# Design review: a nanobody against maleylacetoacetate isomerase

Target, maleylacetoacetate isomerase from Rhodospirillales: MIKLYDFFNSGASYRTRIALNLKKLDYEQIPIHLTQDGGKQFSEEYSNINPQNYVPTLIDGNVQVIQSMAIMEYLEELYPEPRLLPGSIADRANIRALANIVACDIHPINNLRVRLFLENEMQVDKLKQKLWIENWIFSGFSAYEKAYNAGPKGKFSYGDSPTIADACLIPQMANARRNDCDLSNFTILQSIEYECNQLAPFSKALPDNQPK

Starting nanobody (both chains numbered sequentially): QVQLVESGGGPVEAGGSLRLSCAASGRTDDIIAMAWFRQAPGKEREFLSVLQLEFNIASIADSVKGRFTMSRDPAKITVYLQMNGLKPEDTAVYYCAAVSKVLDGRGYPVGLDTDWGQGTQVTVSS

In silico complex, binder last:
Amino acid sequence: MIKLYDFFNSGASYRTRIALNLKKLDYEQIPIHLTQDGGKQFSEEYSNINPQNYVPTLIDGNVQVIQSMAIMEYLEELYPEPRLLPGSIADRANIRALANIVACDIHPINNLRVRLFLENEMQVDKLKQKLWIENWIFSGFSAYEKAYNAGPKGKFSYGDSPTIADACLIPQMANARRNDCDLSNFTILQSIEYECNQLAPFSKALPDNQPK
Amino acid sequence: QVQLVESGGGPVEAGGSLRLSCAASGRTDDIIAMAWFRQAPGKEREFLSVLQLEFNIASIADSVKGRFTMSRDPAKITVYLQMNGLKPEDTAVYYCAAVSKVLDGRGYPVGLDTDWGQGTQVTVSS
């Protein structure tokens, strides 16, 4: 039985839920509440499971994988169908590049821990915090749309089937909306979001549909 | 140095509309964002909206979403706050702000500065 240490509002957990659902895998969710009691991710028990004190962590028998991107690669290798990295070597490289715009260049620098550090340790005011959030989201989404236009296009990020790129994008779009970012100018991304959320694997992964 | 002039405030009846404008002048080339705030008497300044000029995308605070919209004149650094469905609790001084890059003598970014307008009074009567 696959186990997922998870928090419903974690973008990286949300990616992992999408990937597991797209692979049609059953899993047990073990909630780790990131704000209750100073953050359950910092308990001694969980620190021994994930040395970064982040979610998600995937447990598959004796295998323990941290980092949502590594987890999705693990799932792709172990359960290759349906493919989330389809096509040629070049296609798979391009899909990873799209996913990594989010996973490397948007999510980490807009994560809650960075925002709290800006606010509490660096005393950045609310306007400048908002500009920080928007700058990285809008720059990344603009680059994502340009990369989409350079690729095969289609209903999803890369062609007409969902990939790990979509698994990363959709949680980031939800995060942007929670931060009051207006996404109306990103018409390509909104079209992809619509198509993804028509699919049960994406809708079942929504934060509101998770145990708390 | 950026100078900001707000206009369009005044008295309005509850349920009415106003359109505020803010014109930026001076050293405007380094402006990256324009924002609207308000401050009711005895309260702290409240964020309402921000527009990043590079993306031409406005964000609106939840407290006024659906009633207020922010836009800009595409030809100049002038921004607008369209306020609909006004309520007595919207009574405040409304401030425009501009956020600019600060560059050193070699042109490298070293920070951000915020310039504020003098404000325009909006008074909503029941």

All structures and binding effects described here are computed predictions, not measurements.

## 1. Q52N

Bottom line on Q52N: greatly improved predicted binding over the starting design. In CDR2, Q52 hydrogen-bonds to target E134 and to the backbone of target L131, against which it also packs. N52 keeps only the E134 bond.

Elsewhere, binder F47 meets target K130, S59 bonds to the backbone of target D182, and the D62 backbone bonds to target D180. Binder V50 leaves target L127, and K65 loses its salt bridge to target D180. The shorter amide may let the surrounding surface seat better. This mutant becomes the reference.

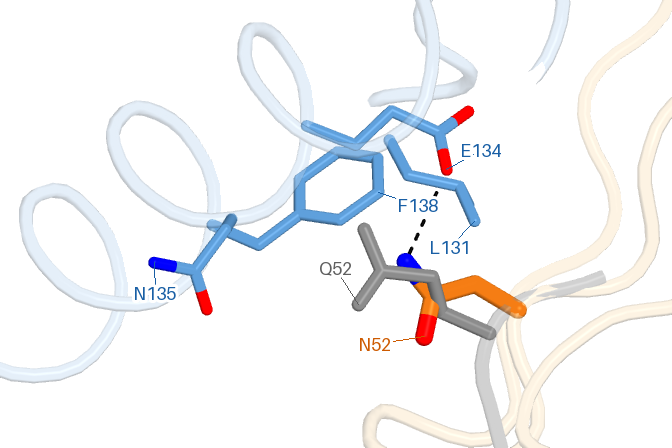
Q52N beside target L131, E134, N135 and F138, with the old side chain gray, the new one orange and target residues blue. Each close-up shows one of several predicted models, with close polar atoms joined by dashes; the text follows the consensus of the predictions, so the two can differ.

## 2. I57E+V99F

Mutant I57E+V99F has sharply diminished predicted binding. In the reference, I57 in CDR2 rests against target F138 and F186, and V99 in CDR3 against target L127 and L131. The mutant cannot be placed reliably on the target. A charge among aromatic rings or a bulky ring beside the leucines could each be responsible. Neither is kept.

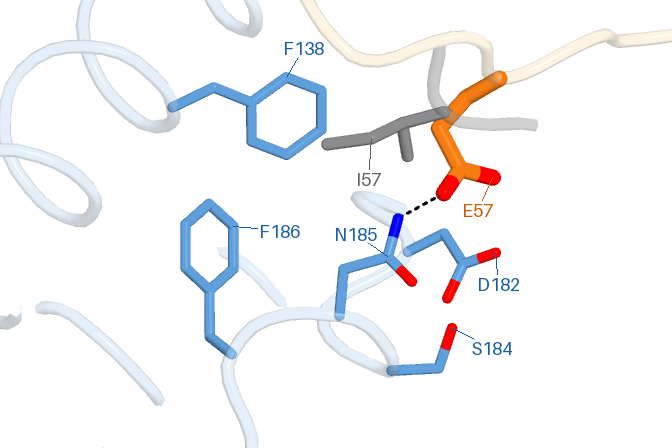
I57E with target F138, D182, N185 and F186.

## 3. L112V+T114D

L112V+T114D in the binder's CDR3 is predicted to weaken binding greatly. V112 still touches target K128 but loses the backbone hydrogen bond to it. D114 gains a salt bridge to that lysine, yet replaces threonine's hydrogen bond to target D125 with two adjacent negative charges.

The contacts gained in mutant 1 also disappear, while binder V50 returns to target L127. The salt bridge apparently cannot repay these losses, and the reference stands.

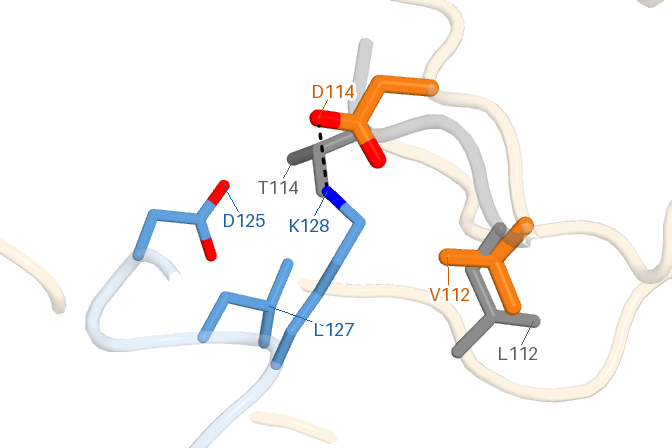
L112V+T114D with target D125, L127 and K128.

## 4. S100Y+D113E

Consider S100Y+D113E, which improves modelled binding. Both positions lie in CDR3. Residue 100 has no persistent target contact as serine or tyrosine, and residue 113 only grazes target K128 as either acid. The contacts do not explain the gain, and neither substitution can be credited alone. Both enter the reference.

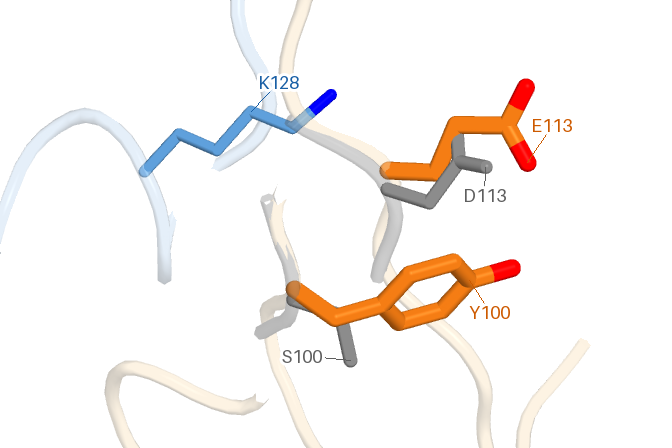
S100Y+D113E with target K128.

## 5. R106S

The R106S variant is expected to leave the nanobody about as able to bind as the reference. Neither side chain at this CDR3 position engages the target steadily, which probably explains why losing the charge matters little. R106 stays.

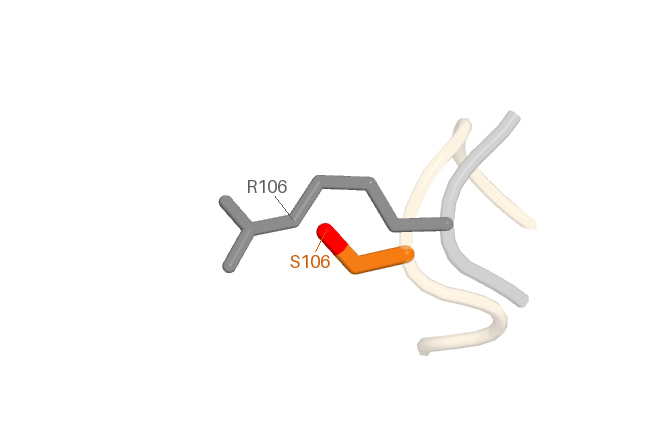
R106S, with no target residue near enough to draw.

## 6. L112F

Predicted affinity for L112F: a decline from the reference. F112 retains the backbone hydrogen bond to target K128 but loses leucine's packing against it, and binder F55 loses contact with target N135. A flat, rigid ring may fit the lysine's aliphatic stem less well. L112 stays.

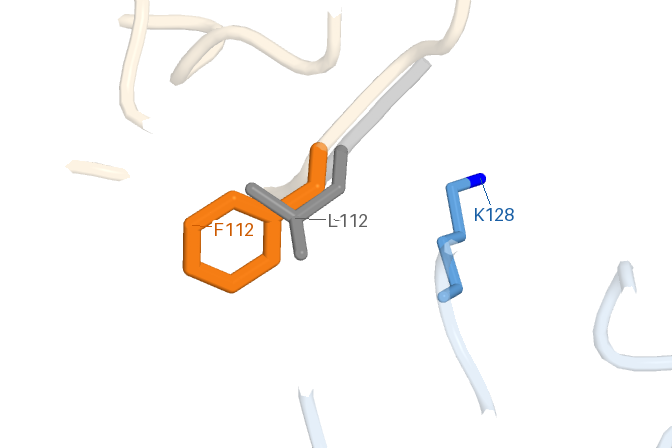
L112F with target K128.

## 7. E54Q+V99I

Bottom line on E54Q+V99I: much poorer predicted binding. Residue 54 in CDR2 only brushes target N135 before and after, and I99 keeps valine's contacts with target L127 and L131.

The differences appear elsewhere. Binder I32, F47 and F55 lose their packing against target L131, K130 and N135, respectively. Binder I57 gains contact with target D182, while D62 approaches the like charge of target D180. This suggests a shifted fit, which either substitution could cause. Both are dropped.

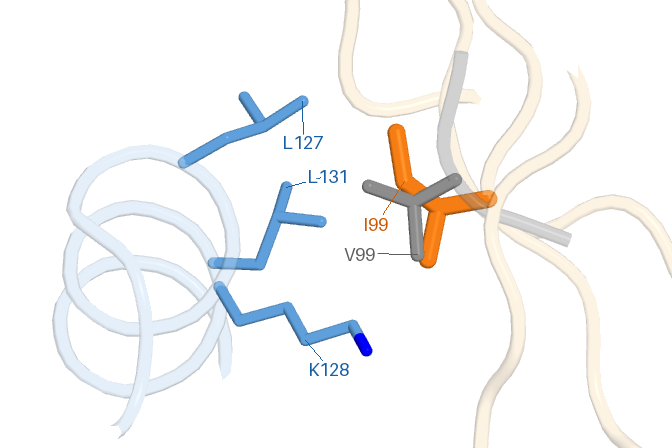
V99I with target L127, K128 and L131.

## 8. V99E+T114W

Mutant V99E+T114W shows greatly diminished computed binding, and no dependable bound arrangement emerges. Glutamate puts a charge where valine meets target L127 and L131, while tryptophan replaces the small side chain that bonds to target D125. Either change could plausibly disrupt CDR3's fit. The reference is unchanged.

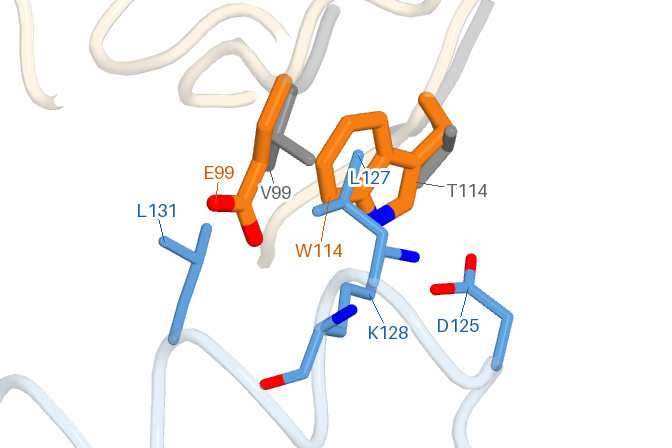
V99E+T114W laid onto the reference pose, with target D125, L127, K128 and L131.

## 9. I32F+S59N

I32F+S59N in the binder is predicted to weaken binding severely. In the reference, I32 in CDR1 touches target L131, and S59 in CDR2 hydrogen-bonds to both target E134 and the backbone of target D182. The mutant's placement is too uncertain to read new contacts. Asparagine may fail to reproduce serine's compact bridge, or phenylalanine may crowd its site. Neither is retained.

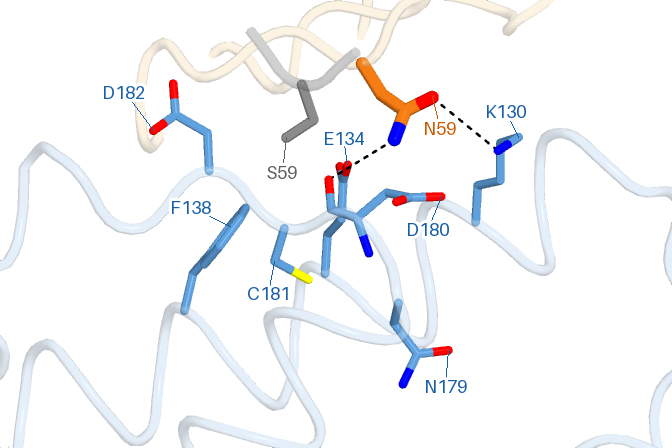
S59N with target E134, D180, C181, D182 and their neighbors.

## 10. A58Q+V99L

Consider A58Q+V99L, which improves predicted binding. Residue 58 in CDR2 only skims target D182 in either form. L99 keeps the contacts with target L127 and L131 and also reaches target K128. Binder T114 gains packing against target L127, while I32 and L112 lose theirs against target L131 and K128, respectively.

Leucine's longer reach along this helix is a plausible cause, although no mutant isolates it. Both substitutions enter the reference.

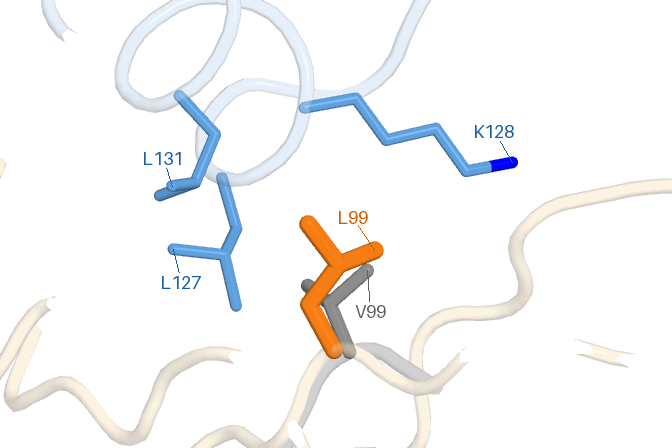
V99L with target L127, K128 and L131.

## 11. I57V

The I57V variant is expected to leave the nanobody less able to bind. I57 spans target F138 and F186, whereas valine, one carbon smaller, reaches only F138. This aromatic patch seems to need the extra nonpolar length, and I57 stays.

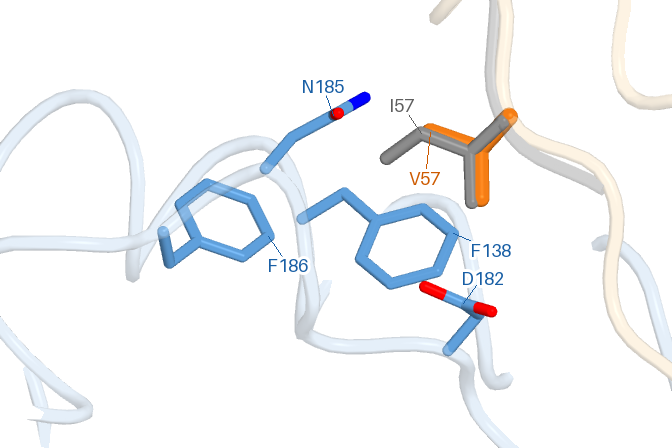
I57V with target F138, D182, N185 and F186.

## 12. R106S

Predicted affinity for R106S, now alongside Q58 and L99: no real departure from the reference. As in mutant 5, neither arginine nor serine holds a lasting target contact. The substitution is not carried forward.

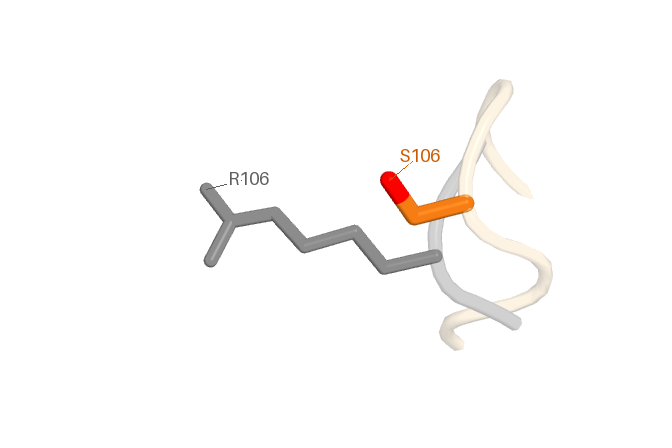
R106S, with no target residue within drawing distance.

## 13. A97N+T114A

Bottom line on A97N+T114A: far poorer modelled binding, with no trustworthy pose. In CDR3 of the reference, A97 lightly touches target L127, while T114 packs against that leucine and bonds to target D125. Alanine lacks the hydroxyl for that bond, and asparagine brings a larger, polar group toward the leucine. Their effects cannot be separated, and both are dropped.

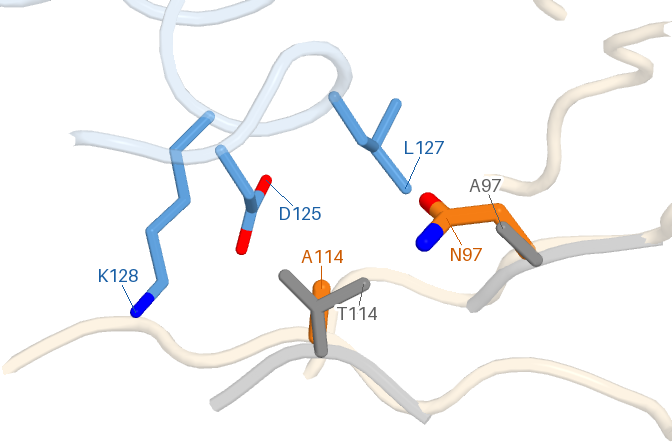
A97N+T114A laid onto the reference pose, with target D125, L127 and K128.

## 14. N52R+Q58A

Mutant N52R+Q58A has strongly diminished predicted binding and no well-defined position on the target. It replaces the asparagine that bonds to target E134 and restores alanine at a marginal contact with target D182. Arginine could in principle pair with the glutamate, but may be too long for the site. The reversion could also contribute. The reference stands.

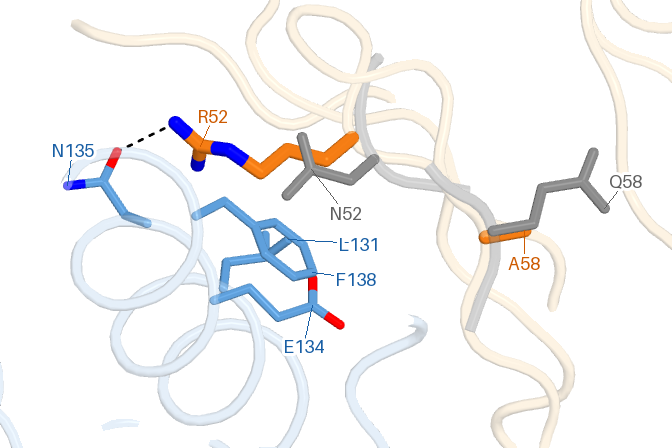
N52R+Q58A with target L131, E134, N135 and F138.

## 15. A35Y+A97I

A35Y+A97I in the binder is computed to weaken binding greatly. In the reference, A35 in CDR1 sits against target L127, with A97 at the edge of that contact. The mutant yields no reliable complex. The two alanines probably leave room for the leucine, which larger side chains would take away. Both alanines stay.

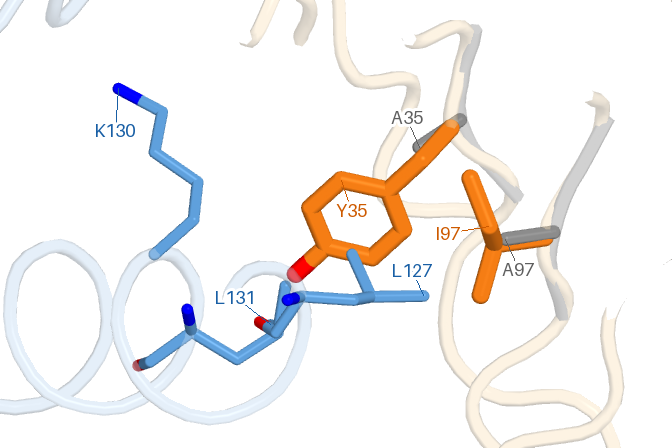
A35Y+A97I laid onto the reference pose, with target L127, K130 and L131.

## 16. N52Q

Consider N52Q, which greatly worsens predicted binding. N52 bonds to target E134, and although glutamine also does so in the starting design, restoring it here leaves the pose uncertain. This single reversion agrees with mutant 1 and suggests that side-chain length matters beyond the ability to form the bond. N52 stays.

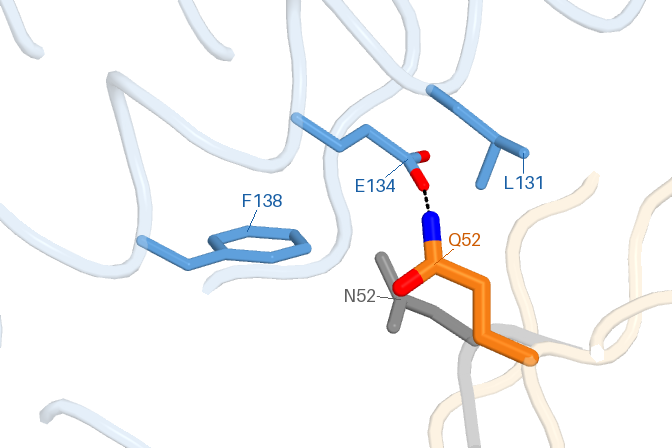
N52Q with target L131, E134 and F138.

## Final design

The best design is mutant 10, which carries Q52N+A58Q+V99L+S100Y+D113E. It is predicted to bind far better than the start, and its interface is modelled with confidence.

Final sequence: QVQLVESGGGPVEAGGSLRLSCAASGRTDDIIAMAWFRQAPGKEREFLSVLNLEFNIQSIADSVKGRFTMSRDPAKITVYLQMNGLKPEDTAVYYCAALYKVLDGRGYPVGLETDWGQGTQVTVSS

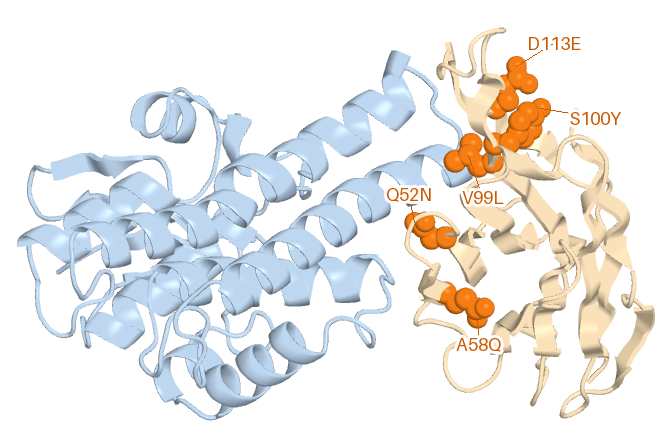
The whole final complex, with the target pale blue, the binder pale orange and side chains that differ from the start as orange spheres.

## What this target wants from a binder

Around target E134, the predictions favor short hydrogen-bonding side chains. Binder N52 has the clearest support, and S59 links the same glutamate to the backbone of target D182. Nearby, binder F55 and I57 cover target F138, with isoleucine long enough to reach target F186 too.

Around target L127 and L131, they favor a closely fitted nonpolar surface made of the binder's small A33 and A35, aromatic F37 and aliphatic L99. At its edge, binder T114 offers a neutral hydrogen-bond partner to target D125, and L112 bonds to target K128 through its backbone. The binder's framework adds F47 against target K130, a salt bridge from E44 to target K126 and a backbone bond from D62 to target D180.

Single substitutions argue against lengthening binder residue 52, shortening 57 or placing phenylalanine at 112. Paired substitutions suggest, less certainly, avoiding acids at 57, 99 and 114, added bulk at 35, 59 and 97, and isoleucine or phenylalanine at 99. At 106, arginine and serine are predicted to serve about equally well.